The surface this binder covers is a stretch of helices and loops on a bacterial tetratricopeptide repeat (TPR) protein, where aromatic and aliphatic patches lie among charged side chains.

Target sequence: MNKIFDPNNPIIKLCISGMELEESGNSEDAITMFHKAWHEASDDYERFIASYHIARIQKSVTDKLKWMETSLQCALKINDDNVKSAYPTLYLHIAKCYEKLGDSENAKRNYELSNSAKAAPADEGPFYHGTKADVYGKIKVQNFAKEKCRVLH

Starting binder, a three-helix design of 93 residues: DEEIREEIEAFVEEVEELLEEAEERRKNGSKASLKRIAAAILQLIFYGDYLLAALDDSDLSPEEKERYAKLLEEALRALRRRIIRAFRVIEKR

The binder's second helix runs across the middle of the site, flanked by its first and third. All structures and outcomes here are computed, and none has been confirmed by experiment. Each mutant is built on the best design so far, called the working design, and compared with it.

Binder D57, in helix 2, forms a salt bridge with target K96, hydrogen bonds to Y111, touches K148 and lies near the like-charged E99. How does D57I change binding?

Prediction: It erodes binding. Isoleucine still touches target K96 and Y111 but cannot make either polar bond, which probably outweighs any relief from repulsion. The binder also shifts, losing some helix 1 contacts.

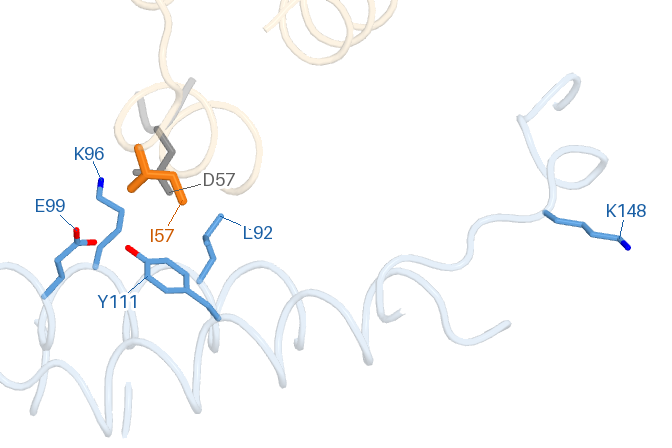
D57I, with the old side chain gray, the new one orange and target residues, including K96, E99 and Y111, blue. Dashes in these pictures mark polar contacts in a single prediction; only those that persist from model to model count as bonds in the text.

Also in helix 2, Q43 hydrogen bonds to target S85 and rests against F127. Does the binder attach better after Q43K?

Prediction: No, about as before. The binder moves and the lysine meets target I139, suggesting that the hydrogen bond is replaceable.

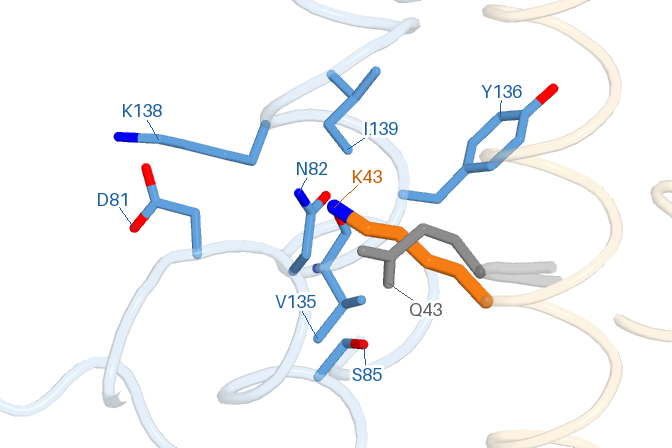
Q43K, shown with target N82, S85 and I139.

Binder E14 in helix 1 only grazes target K138, and binder K35 in helix 2 scarcely reaches target M1. How does E14L+K35I stack up against the working design?

Prediction: Ahead of it, so this mutant becomes the working design. The leucine settles against target V135, K138 and I139, and the isoleucine against N2 and P7. Burying more nonpolar surface may help, though neither swap can be credited alone.

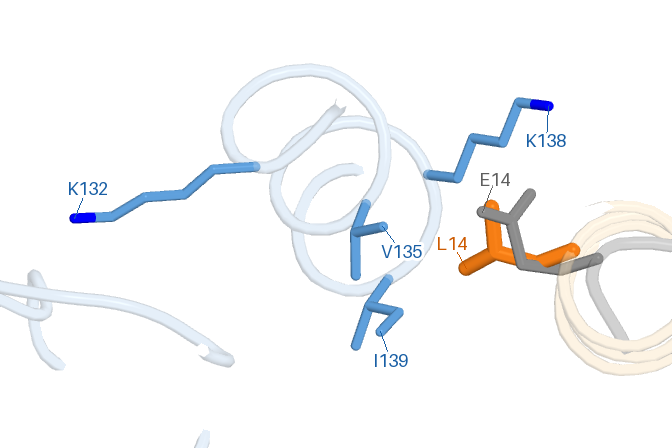
E14L, shown with target V135, K138 and I139.

Binder Q43 still hydrogen bonds to target S85, while Y47, a turn further along helix 2, leans on target I139. What is the expected outcome of Q43M+Y47F?

Prediction: Probably unchanged binding. With the binder repositioned, the methionine touches target I4 and the phenylalanine just brushes Y128. Neither original polar group seems essential.

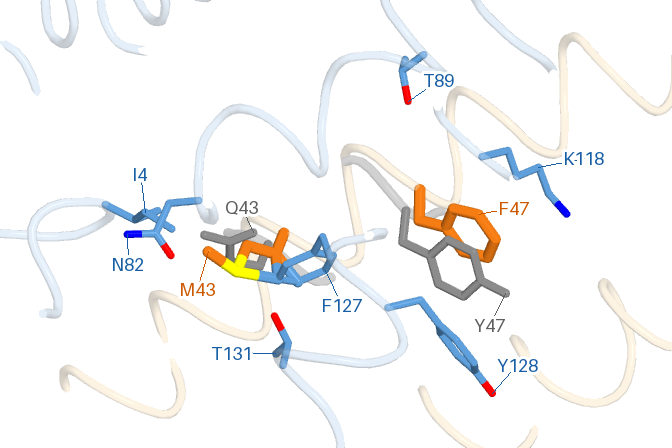
Q43M+Y47F, shown with target I4, F127 and Y128.

Binder A54, in helix 2, makes only glancing contact with target L92. What does A54V do to binding?

Prediction: It weakens binding greatly. Valine gains no closer contact with target L92, the binder shifts, and its E7 loses a salt bridge to target K118. A branched side chain may fit this spot poorly, and valine also favors helices less than alanine does.

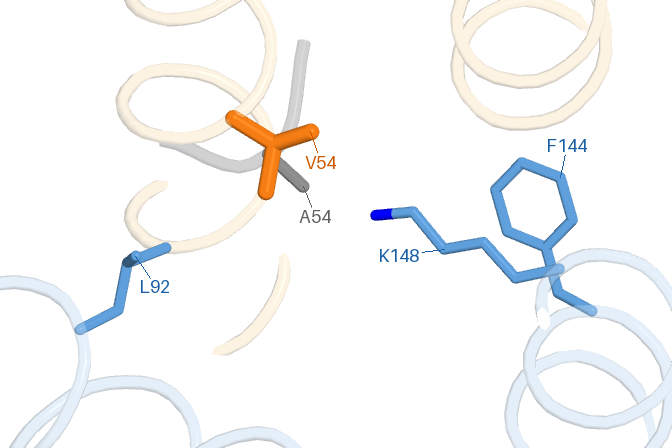
A54V, shown with target L92, F144 and K148.

In helix 1, binder E17 pairs with the positive charge of target K138; in helix 3, binder F87 lies against target F5, P7, K13 and I16. How does E17L+F87L change binding?

Prediction: It leaves binding about as is. Binder L17 finds target I139 and N143, while L87 keeps only target K13 and I16. Gains and losses may cancel.

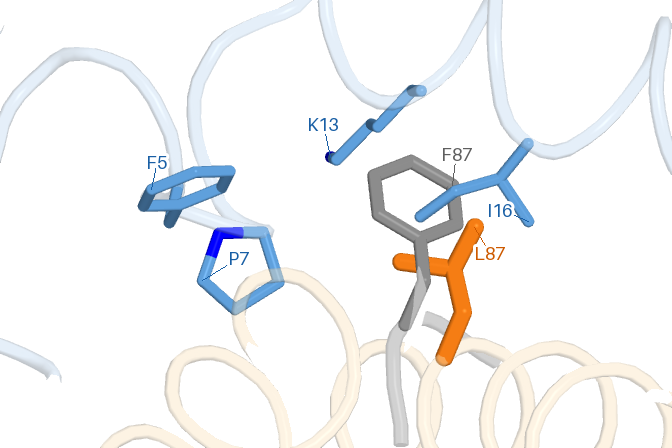
F87L, shown with target F5, P7, K13 and I16.

Binder L18 in helix 1 has no lasting target contact, whereas A53 in helix 2 sits against target L92 and K96. Would you say the binder attaches better after L18Y+A53I?

Prediction: No, much as before. The tyrosine hydrogen bonds to the backbone of target G130, and the isoleucine adds target H93 to its neighbors. Position 53 appears to have room for a larger residue, but the added contacts bring no net gain.

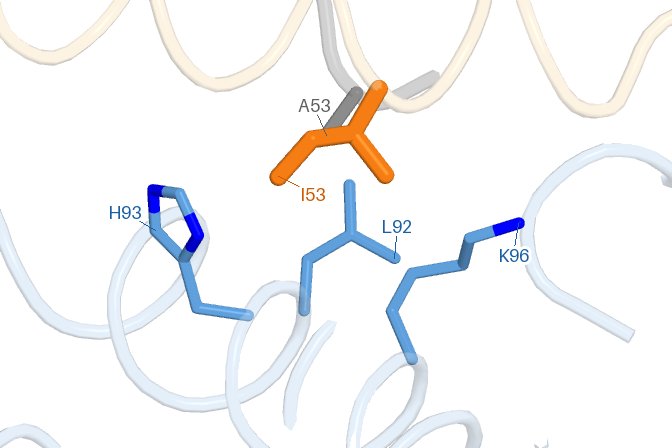
A53I, shown with target L92, H93 and K96.

Binder E13 in helix 1 has no steady partner on the target, and R77 in helix 3 only skims target E23. How does E13F+R77M compare with the working design?

Prediction: Roughly level. Neither new side chain engages the target more than the old one, which likely explains the result.

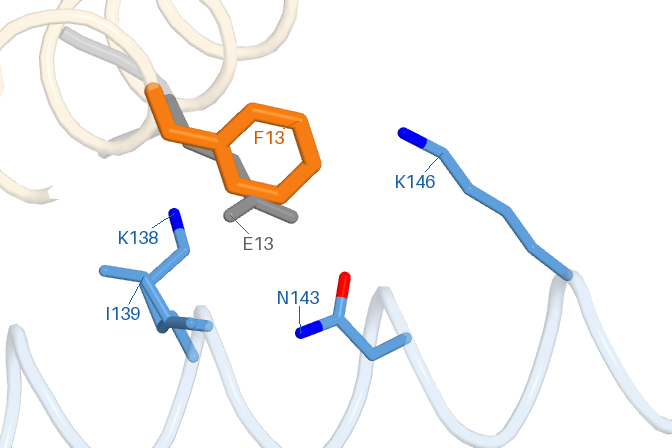
E13F, shown with target K138, I139 and N143.

Midway along helix 2, binder F46 nestles among target F48, Y52 and A86, with a backbone hydrogen bond to T89. What outcome would you expect from F46Y?

Prediction: Probably improved binding, and the swap joins the working design. Tyrosine keeps the ring's neighbors and adds target S85. As the binder shifts, its Y50 takes over the backbone bond to target T89. A ring with a polar tip plausibly suits an aromatic pocket edged by serine, although no hydrogen bond from the new hydroxyl is seen.

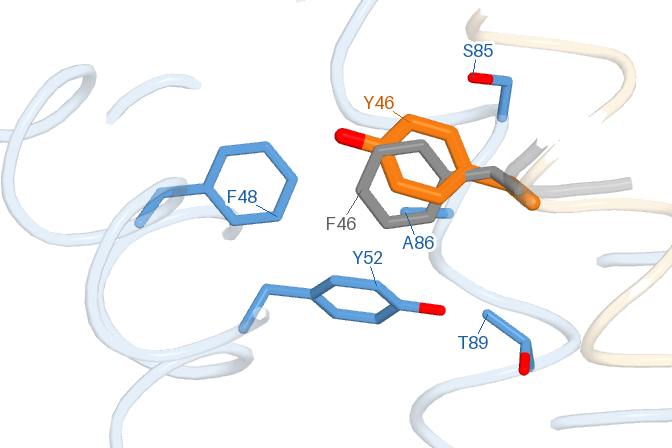
F46Y, shown with target F48, Y52, S85 and A86.

Binder E21, in helix 1, makes no consistent contact with the target. What does E21Y do to binding?

Prediction: Nothing notable; binding holds steady. The tyrosine finds no partner either, so this position seems to lie outside the interface.

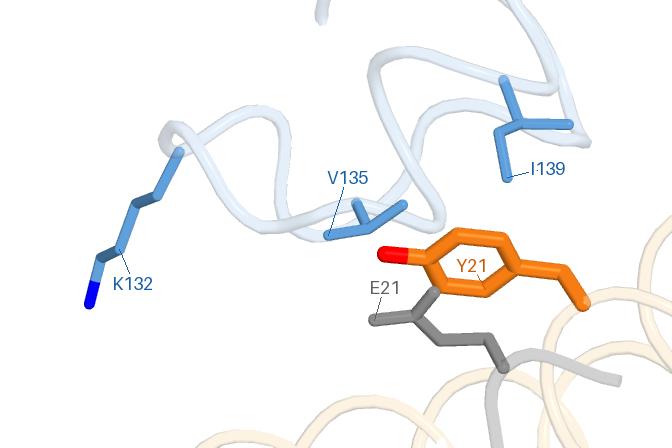
E21Y, shown with target K132, V135 and I139.

Back in helix 2, binder D57 retains its salt bridge to target K96 and its hydrogen bond to Y111, close to E99. How does D57Y alter binding?

Prediction: It erodes binding severely. The ring lies against target E99 and Y111, but both polar bonds vanish, and binder Y46, Y50 and A53 lose contacts too. Its bulk seems to unsettle the central helix.

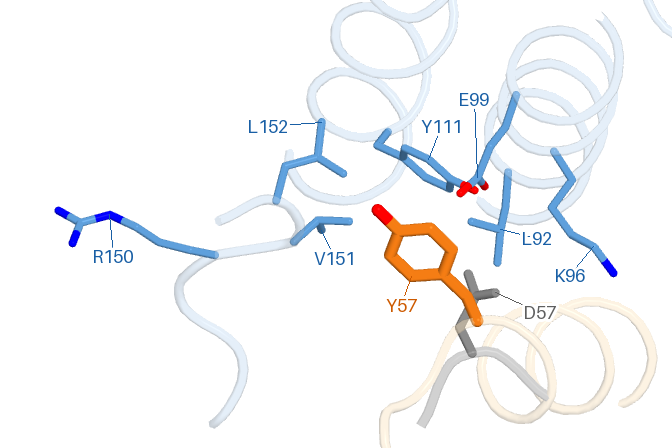
D57Y, shown with target K96, E99 and Y111.

The working design keeps those D57 bonds, and its Q43 now simply rests on target S85. Does Q43K+D57N make the binder attach better?

Prediction: No, about the same. The lysine stays against target S85, and the asparagine hydrogen bonds to target K96 and Y111. Set beside isoleucine and tyrosine, this suggests that position 57 needs compact polar bonding more than a negative charge.

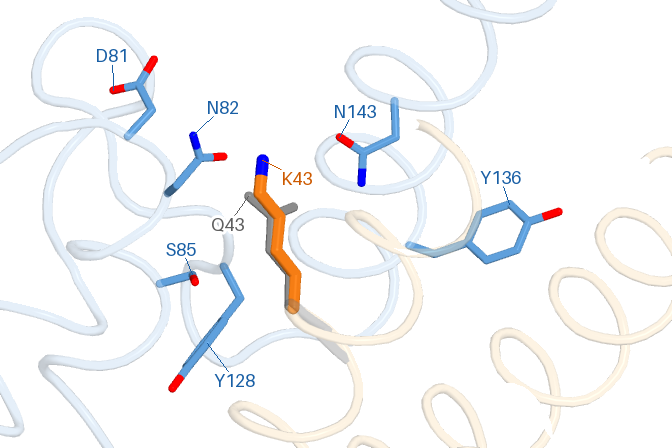
Q43K, shown with target D81, N82 and S85.

Earlier in helix 2, binder A39 lightly brushes target N2. Where does A39N stand against the working design?

Prediction: About level. The asparagine reaches target F5, a loop contact that apparently adds little.

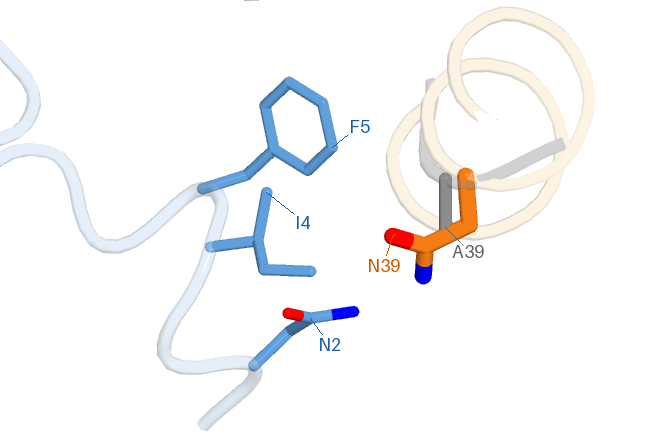
A39N, shown with target N2, I4 and F5.

Binder Y46 sits among target F48, Y52, S85 and A86, and binder A53 meets target L92 and K96. What is the likely outcome of Y46H+A53G?

Prediction: Probably much diminished binding. The histidine loses target F48 and S85, and the glycine trades side-chain packing for a backbone hydrogen bond to target K96. An underfilled pocket, a more flexible helix 2, or both could be responsible.

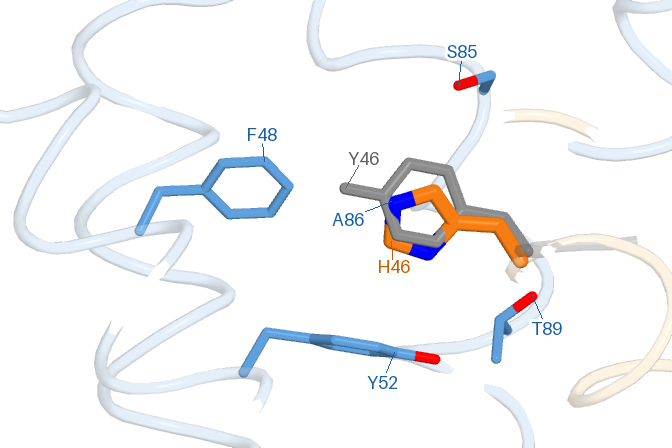
Y46H, shown with target F48, Y52, S85 and A86.

Binder L14, in helix 1, now lies against target V135 and Y136. What effect does L14A have?

Prediction: Little; binding holds steady. Alanine hardly reaches target V135, so the leucine's packing appears dispensable at this stage. That cautions against attributing the earlier paired gain to leucine alone.

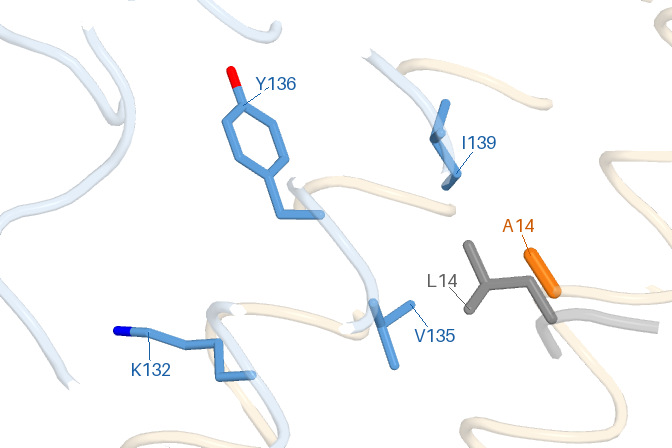
L14A, shown with target V135, Y136 and I139.

Binder R36, early in helix 2, is only just in reach of target F127. How does R36A change binding?

Prediction: It leaves binding essentially as is. The alanine grazes target Y128, and the long arginine was probably contributing little.

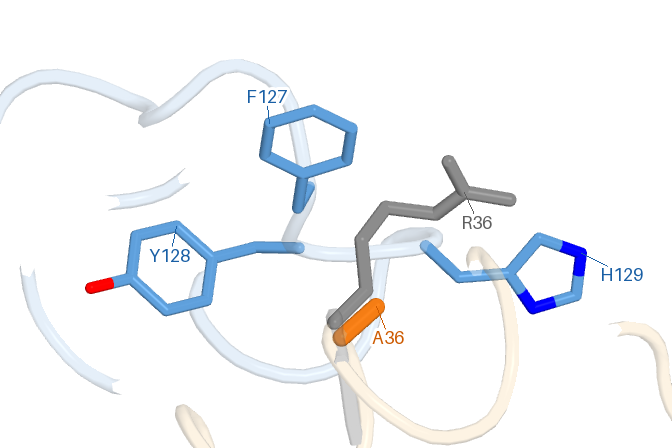
R36A, shown with target F127, Y128 and H129.

Neither D1, at the binder's nonhelical tip, nor E7 in helix 1 now holds a steady target contact. Does the binder attach better with D1F+E7L?

Prediction: No, far less well. The phenylalanine finds no partner, while the leucine meets target T131 and K132. The binder shifts, its Y46 loses target S85 and A86, and its Y50 loses the bond to target T89. New helix 1 contacts may draw it away from its central fit, though the two swaps cannot be separated.

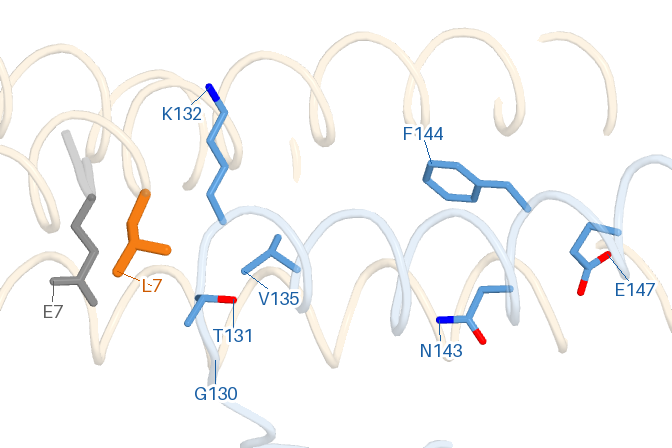
E7L, shown with target T131, K132 and F144.

The best design overall carries E14L+K35I+F46Y and is predicted to bind far better than the starting binder.

Its sequence: DEEIREEIEAFVELVEELLEEAEERRKNGSKASLIRIAAAILQLIYYGDYLLAALDDSDLSPEEKERYAKLLEEALRALRRRIIRAFRVIEKR

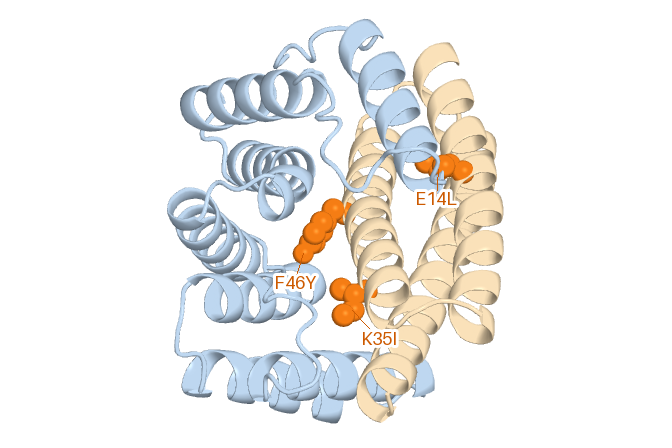
The final complex, with the target pale blue, the binder pale orange and the side chains that differ from the start as orange spheres.

For this target, the predictions favor a closely seated helix 2. Binder position 46 does best with a large aromatic, preferably tyrosine, against target F48, Y52, S85 and A86. Position 57 favors a compact polar residue that bonds to target K96 and Y111, and position 54 favors alanine over valine. Position 53 accepts alanine or, in a paired swap, isoleucine. Nonpolar residues at 14 and 35 help when introduced together.

The modelled interface also includes contacts that no swap tests: binder Y50 on target P88, T89, L92 and K118, binder D49 with target Y52, and binder D56 with target K96. Helix 3 lays nonpolar side chains over target F5, P7, I16 and M19, and pairs arginines with target E20 and E23.

The predictions argue against bulky replacements at binder position 57, shrinking 46 and 53 together, and adding contacts at the edge that cost the central helix its fit.